Student: What surface does this nanobody cover on its target, a restriction endonuclease from Pseudomonadota?

The target sequence is MTVFSIDKLMQETRRLAAEYRQNTGQILPIGAELAKYDAARLLKLIPLQKPIKSVDFIGTSGPLDNQLIQVKSRVIFDEAKSGHRIGQLNLGGGWHFCALVLYEANYQPFAIYLGAQSVIAEAMLQKTNATHNARGLMSLAQYKRVSELIWTIENGLEWDALWSNAS

The starting nanobody is QVQLVESGGGLVQPGRSLRLSCAASGYSEPSSRMAWYRQAPGKQRELVASIFRFLFPNYADSVKGRFTISRDNGKNTVYLQMNSLKPEDTAVYYCNVRRKRYWGQGTQVTVSS

Modelled complex:
Amino acid sequence: MTVFSIDKLMQETRRLAAEYRQNTGQILPIGAELAKYDAARLLKLIPLQKPIKSVDFIGTSGPLDNQLIQVKSRVIFDEAKSGHRIGQLNLGGGWHFCALVLYEANYQPFAIYLGAQSVIAEAMLQKTNATHNARGLMSLAQYKRVSELIWTIENGLEWDALWSNAS
Amino acid sequence: QVQLVESGGGLVQPGRSLRLSCAASGYSEPSSRMAWYRQAPGKQRELVASIFRFLFPNYADSVKGRFTISRDNGKNTVYLQMNSLKPEDTAVYYCNVRRKRYWGQGTQVTVSS
């Protein structure tokens, strides 16, 4: 009898979620958990010992060492339209950085964008769209402008292996 | 097509300074690591310095305190200020955008008496 490892379980989850969307036109609501799994694995994040609202992980390496991380996800289907949005960012929460995991329609991650709360919050204050600002909503294009591309499927992590504390 | 154009290389005496520039065109990703690498004859290409928009820069130990990386986000341009140059700094210097992804053709820096 074979017990699925977490890695194999998530591999099957990607496949099933992609097939569900293709067959039904609807999105299976597994993106948040899949993004937490992928972000933790790819960015070397670990769970908190005590829960903090709006915080998913604490970082262990590079510029994320000892930083509190919120994880968000967005799947980019093959639709030609622009204007993709990311979920509520929980501004004012206890996180230092938001890691946005981007997925292709097959639920494979292809990029992670890292945004600092202070930078995102300042950018949101300069917008005149009070409804979106109050809800912590941001377009994917806006998020990319205030964040860093820190991981890609082609290259892995974009920062250097010996990120020092010379900051 | 992404193009990276380096400038500012040349021949200088030890102890002098040079400033390298690299302008990126055709690159649509707004938030990428930019870096300088160098390659001396017969050696592997090595990282000199790297920088993100909002994270602190990183330097090779051999250049800390002498070289400074900076960027102009409005011009999509990365710079390397090289002070107190040594003969050991002689190499072709390459601009890089995205780790191991986009490369310039290089600019020669030669430090000799």

Tutor: It covers a strand, a helix end and neighboring loops, where acidic and hydrophobic side chains mix. Numbering is sequential along each chain, without an antibody scheme. All structures and binding effects here come from computation, not measurement.

Student: Claim: the variant with asparagine in place of the binder's Ser31 and arginine in place of Leu55 binds better than the start. Agree or disagree?

Tutor: Agree, it is predicted to bind better and becomes the parent sequence. In CDR1, Asn31 keeps serine's hydrogen bonds to the target backbone and also reaches Lys144 and Tyr113. In CDR2, Arg55 trades contact with the target's Pro63 and Trp163 for Phe97. Asparagine's longer polar reach may help, but neither substitution is isolated.

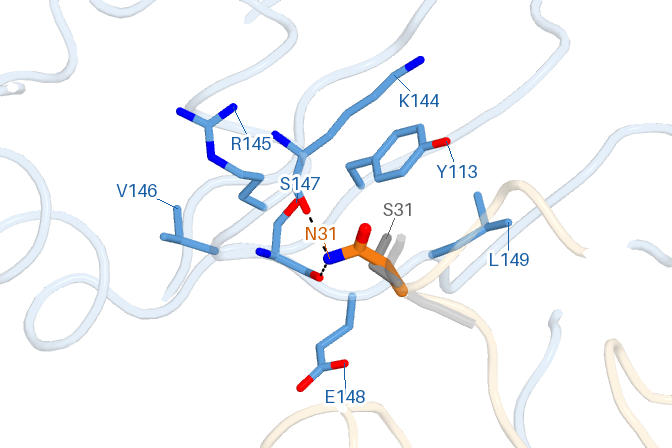
Asparagine in place of Ser31 near Tyr113, Lys144 and Ser147, with the old side chain gray, the new one orange and target residues blue. Here and below, any dashes link polar atoms that lie close in one sampled model; a bond that most other predictions lack is treated as absent in the text.

Student: Does binding get worse or better with arginine in place of Ser32, tryptophan in place of Phe52, serine in place of Phe56 and leucine in place of Pro57?

Tutor: Worse, by prediction, so the parent sequence stays. Arg32 meets the target's Glu148, Trp52 trades Ile150 for Trp163, and Leu57 bonds to Ala166's backbone. But the pose shifts, and little Ser56 abandons the target's hydrophobic patch of Pro63, Phe97, Leu114 and Trp163, a plausible cost.

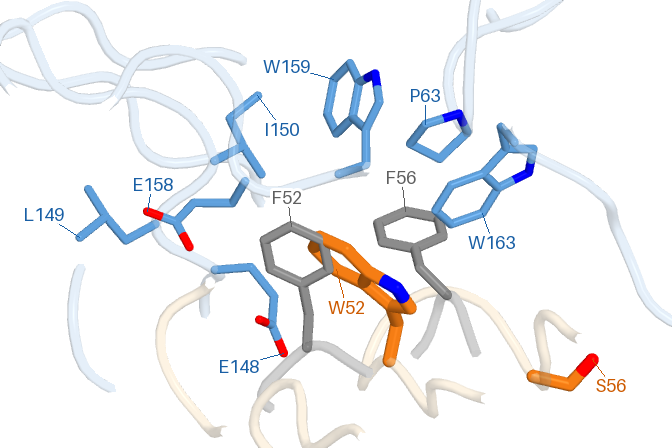
Tryptophan in place of Phe52 and serine in place of Phe56, with target Pro63, Glu148 and Trp163.

Student: How does binding shift, if at all, with isoleucine in place of both Arg53 and Arg98, and tyrosine in place of Arg99?

Tutor: The prediction shifts far downward, with no reliable placement of the binder. In the parent sequence, Arg53 and Arg99 hydrogen-bond to the target backbone, while Arg98 forms salt bridges with the target's Glu154 and Glu158. Removing so much positive charge beside an acidic surface may be responsible.

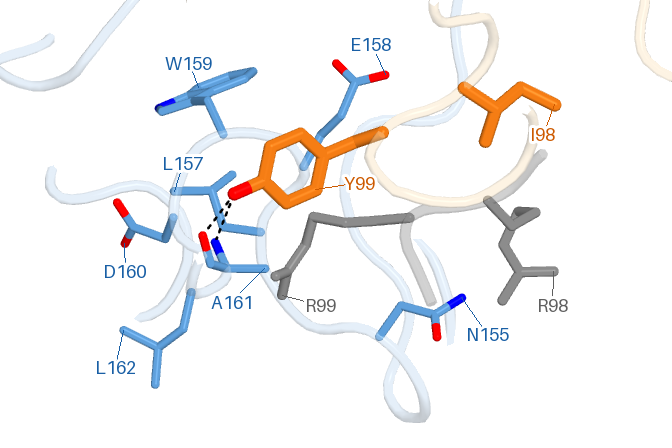
Isoleucine in place of Arg98 and tyrosine in place of Arg99, with target Asn155, Leu157 and Glu158.

Student: Claim: glycine in place of Pro30, serine in place of Asn31 and tryptophan in place of Phe56 improve binding. Agree?

Tutor: Agree, the prediction improves, and this becomes the parent sequence. Trp56 keeps phenylalanine's partners and extends to the target's Glu148, Ile150 and Trp159, suggesting that the larger ring covers the patch more fully. Gly30 gains a backbone hydrogen bond to the target's Tyr113, although position 31 loses its steady contacts.

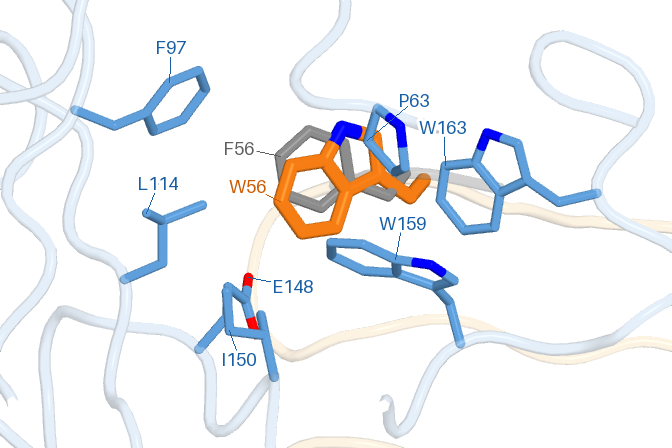
Tryptophan in place of Phe56, with target Phe97, Ile150, Trp159 and Trp163.

Student: Is binding worse or better with phenylalanine in place of Arg55, glutamine in place of Arg98 and serine in place of Arg101?

Tutor: Worse, the prediction says. Phe55 adds contact with the target's Leu114 as Trp56 loses it, and Ser101 hydrogen-bonds to the target's Asn155. Neutral Gln98 gives up the salt bridges, and the binder's Leu47 and Ser50 let go of Asp160. Those losses may outweigh the gains.

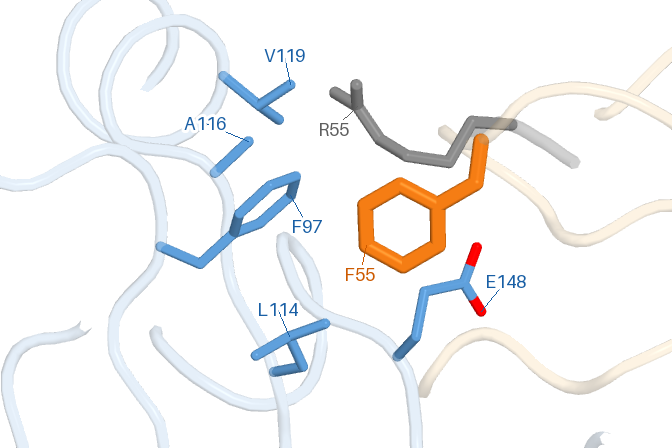
Phenylalanine in place of Arg55, with target Phe97, Leu114 and Glu148.

Student: How does binding shift with just phenylalanine in place of Arg55 and glutamine in place of Arg98?

Tutor: Far downward, as modelled. Phe55 again takes Leu114 from Trp56, and Gln98 has no lasting contact. Only position 101 differs from the previous variant, so serine there appears to soften the loss, perhaps through its bond to the target's Asn155.

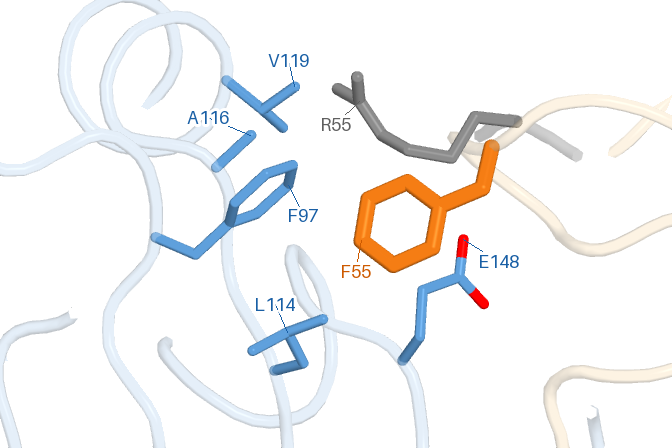
Phenylalanine in place of Arg55, beside target Phe97, Leu114 and Val119.

Student: Claim: arginine in place of Ser32, phenylalanine in place of Arg55, proline in place of Trp56 and glutamine in place of Arg98 beat the parent sequence. Agree?

Tutor: Agree, predicted binding is better, making this the parent sequence. The pose shifts, and Phe55 takes over the target's hydrophobic patch, touching Pro63, Leu64, Phe97, Leu114, Trp159 and Trp163, while Pro56 only grazes it. Arg32 rests against the target's Leu149 and Gln98 against Glu158, and Gly30 and Ser31 pair with the target backbone.

Compared with the previous variant, the substitutions at 32 and 56 together turn a large loss into a gain. Perhaps removing tryptophan makes room for the neighboring ring.

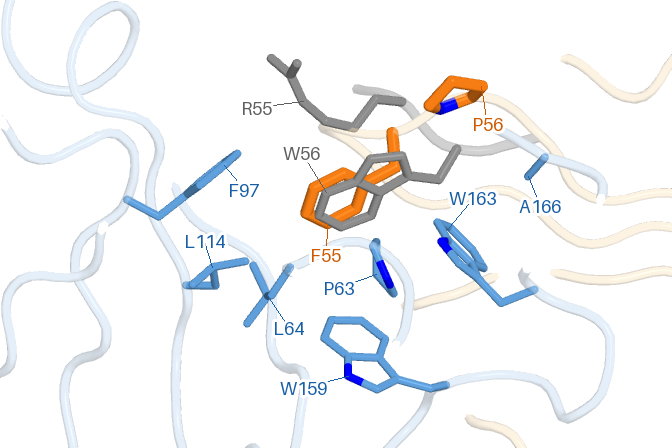
Phenylalanine in place of Arg55 and proline in place of Trp56, with target Pro63, Phe97 and Trp163, the old binder overlaid on the new pose.

Student: Does binding worsen or improve with arginine in place of Gly30, tyrosine in place of Ser31, glycine in place of Asn58 and phenylalanine in place of Tyr59?

Tutor: It is expected to worsen greatly. Positions 30 and 31 lose their backbone bonds to the target's Lys144, Ser147 and Leu149, possibly because bulky side chains prevent a close approach. Gly58 lacks the amide for bonding to the target's Leu162, and Phe59 contributes little contact.

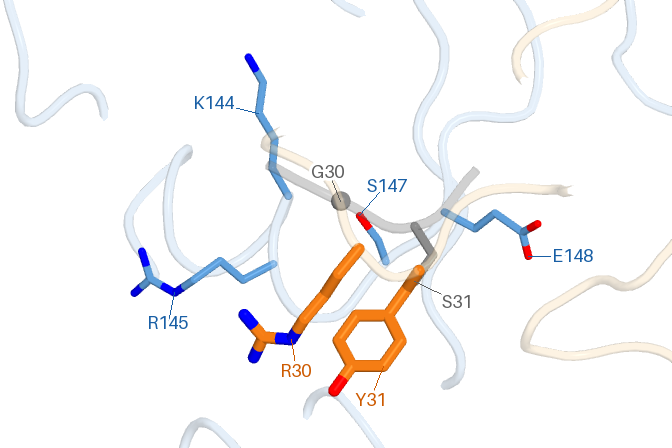
Arginine in place of Gly30 and tyrosine in place of Ser31, with target Lys144, Ser147 and Glu148.

Student: Which way does binding move with threonine in place of Phe55 and lysine in place of Pro56?

Tutor: Downward, in the prediction. Of the target's hydrophobic patch, Thr55 retains only Pro63, and Lys56 finds no stable partner. Threonine is probably too small and polar to stand in for the ring.

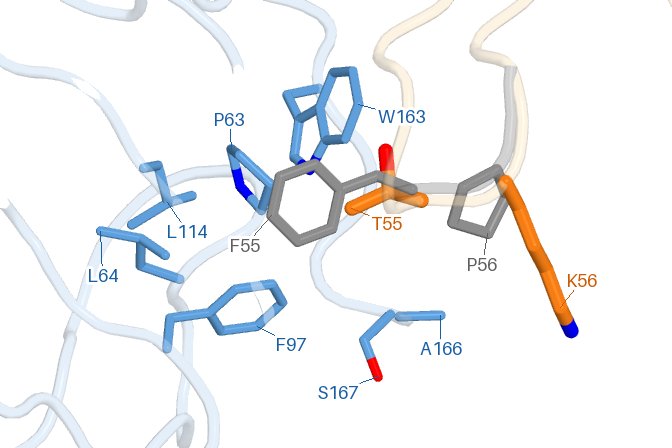
Threonine in place of Phe55 and lysine in place of Pro56, with target Pro63, Phe97 and Trp163.

Student: Claim: isoleucine in place of Arg32, valine in place of Arg53, and serine in place of both Asn58 and Lys100 give a better binder. Agree?

Tutor: Disagree; it is predicted to be far worse. The pose shifts, with Ile32 leaving the target's Leu149, Ser58 leaving Leu162 and Trp163, and Ser100 only brushing Asn155. Val53 keeps its backbone bond to the target's Glu148 but loses arginine's bond to Arg145. The shorter side chains seem to lack the necessary reach.

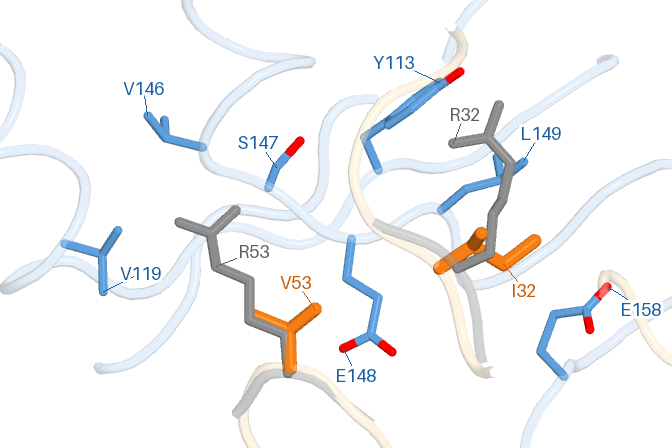
Isoleucine in place of Arg32 and valine in place of Arg53, with target Val146, Glu148 and Leu149.

Student: Is binding worse or better with histidine in place of Glu29, aspartate in place of Arg33, isoleucine in place of Pro56 and threonine in place of Asn58?

Tutor: Far worse by prediction, and the binder's position is uncertain. In the parent sequence, Glu29 lies against the target's basic Lys144 and Arg145, and Arg33 forms a salt bridge with Asp160. Aspartate could turn that attraction into repulsion, though the other substitutions may share the blame.

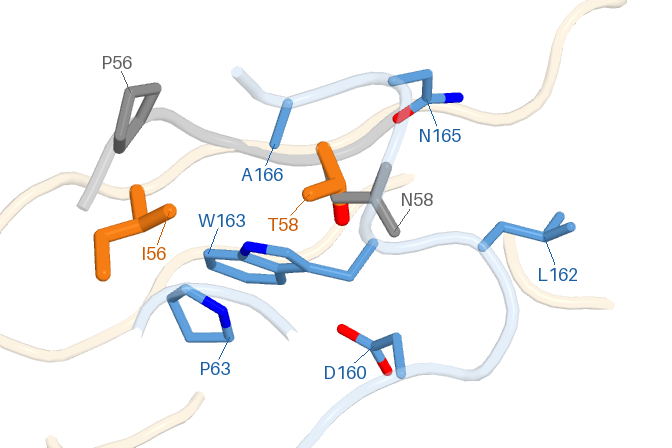
Isoleucine in place of Pro56 and threonine in place of Asn58, overlaid on the earlier pose beside target Leu162 and Trp163.

Student: How does binding shift with tyrosine in place of each of Ser31, Arg33 and Phe55, and alanine in place of Pro56?

Tutor: The computed shift is steeply downward, again without a trustworthy pose. Tyr33 cannot form a salt bridge with the target's Asp160, Tyr31 may crowd the backbone pairing, and Tyr55 might bring a hydroxyl into the hydrophobic patch. These remain guesses.

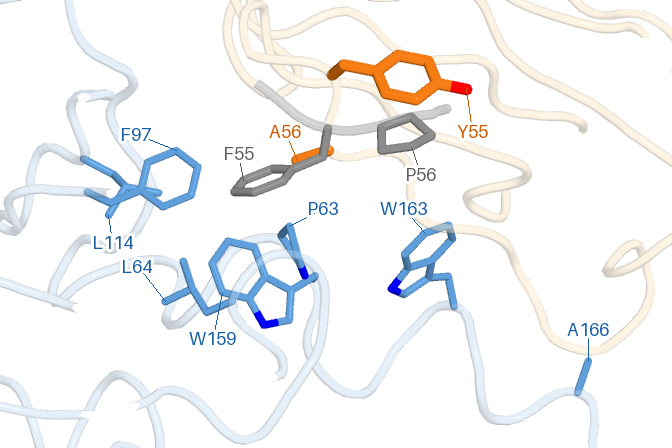
Tyrosine in place of Phe55 and alanine in place of Pro56, with target Phe97, Leu114 and Trp163.

Student: Claim: tyrosine in place of Ser31 and isoleucine in place of Gln98 strengthen binding. Agree?

Tutor: Disagree; modelled binding is much weaker. Position 31 loses its backbone bonds to the target's Ser147 and Leu149, and Ile98 leaves Glu158. Every variant with Tyr31 fares far worse, which suggests that the ring fits poorly, although it never appears alone.

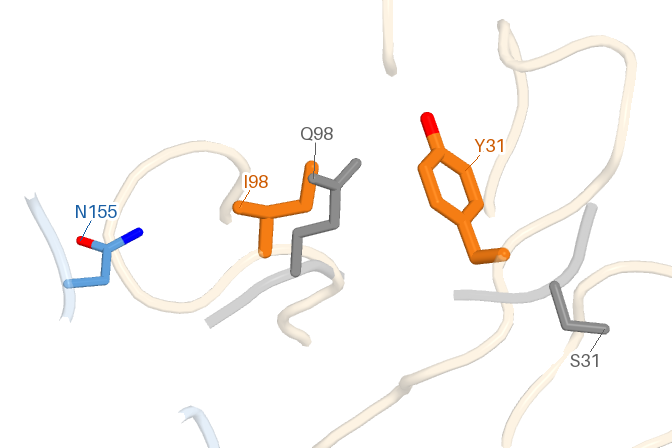
Tyrosine in place of Ser31 and isoleucine in place of Gln98, with target Asn155, the old binder overlaid on the new pose.

Student: Does binding get worse or better with isoleucine in place of Arg32, valine in place of Arg33 and serine in place of Asn58?

Tutor: Much worse, the prediction indicates. Val33 touches the target's Glu148 and Glu158 but cannot pair with Asp160, which also loses its bond to the binder's Ser50. Ile32 and Ser58 again drop their predecessors' contacts. Nonpolar valine seems a poor match for this acidic area.

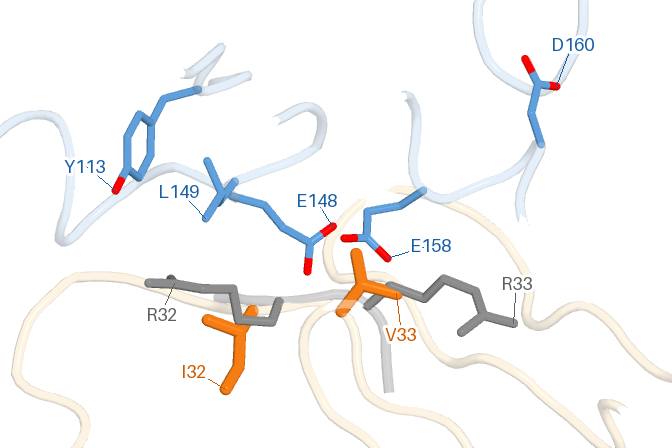
Isoleucine in place of Arg32 and valine in place of Arg33, with target Leu149, Glu158 and Asp160.

Student: Where does binding go with tryptophan in place of Phe52, leucine in place of Phe55, threonine in place of Pro57 and asparagine in place of Lys100?

Tutor: Down, as computed. Trp52 keeps phenylalanine's partners, Thr57 skims the target's Ala166, and Asn100 bonds to Asn155's backbone. But Leu55 misses the target's Leu64, Leu114 and Trp163, and the shifted pose separates Glu29 and Gly30 from Lys144. Leucine, though hydrophobic, may cover too little of the patch.

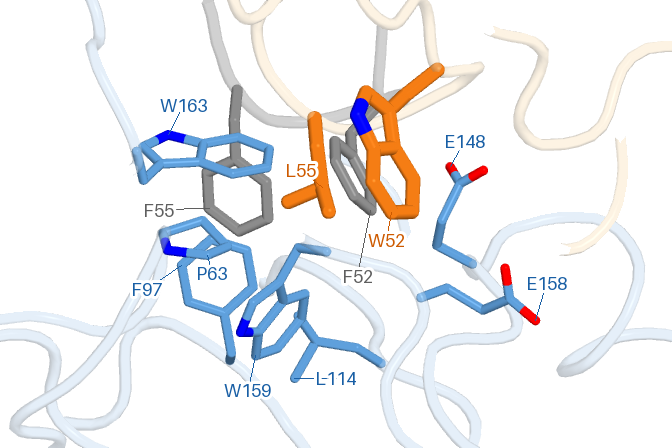
Tryptophan in place of Phe52 and leucine in place of Phe55, with target Phe97, Trp159 and Trp163.

Student: Claim: arginine in place of Phe52 and isoleucine in place of Phe55 make a better binder. Agree?

Tutor: Disagree; the prediction is far worse, with a different pose. Arg52 gains a salt bridge to the target's Glu158 but leaves Trp159 and Trp163, while Ile55 misses Pro63, Leu64 and Trp163. The new charge pair apparently cannot make up for the lost rings.

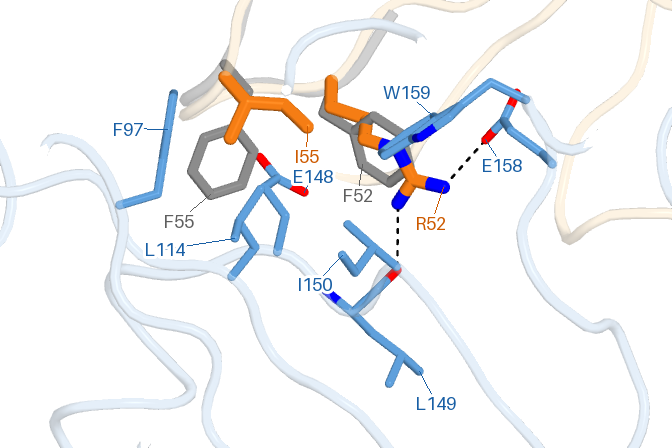
Arginine in place of Phe52 and isoleucine in place of Phe55, with target Phe97, Glu158 and Trp159, the old binder overlaid on the new pose.

Student: Which design comes out best?

Tutor: The current parent sequence, predicted to bind far better than the start, with a confidently modelled interface. It carries Gly30, Arg32, Phe55, Pro56 and Gln98.

Its sequence is QVQLVESGGGLVQPGRSLRLSCAASGYSEGSRRMAWYRQAPGKQRELVASIFRFFPPNYADSVKGRFTISRDNGKNTVYLQMNSLKPEDTAVYYCNVQRKRYWGQGTQVTVSS

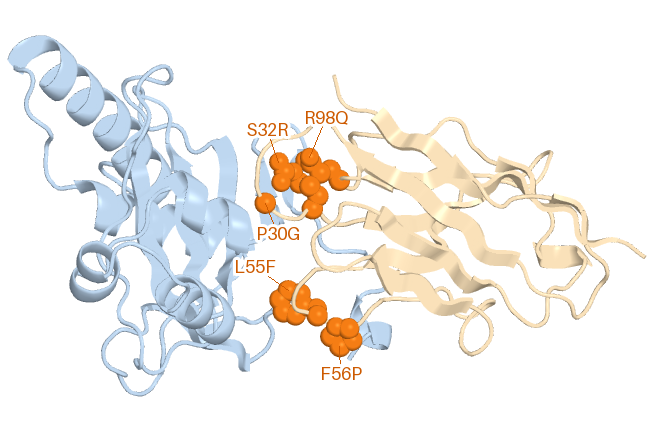
The whole final complex, with the target pale blue, the binder pale orange and side chains differing from the start as orange spheres.

Student: What does this target want from a binder?

Tutor: The predictions favor aromatic cover of the target's hydrophobic surface: the binder's Phe52 against Trp159 and Trp163, Phe54 against Phe97 and Val119, and Phe55 across the central patch, with compact Pro56 alongside. They favor small residues at binder positions 30 and 31, where the backbones pair. Around these, the binder's Arg33 and Ser50 engage Asp160, Arg32 rests on Leu149, and Arg53, Asn58 and Arg99 hydrogen-bond to the target backbone.

They disfavor bulk at 30 and 31, losing the positive charge at 33, shortening 53 or 58, and giving up the rings at 52 and 55 in this pose. Since the substitutions come in groups, these preferences are inferences, and actual binding remains unknown.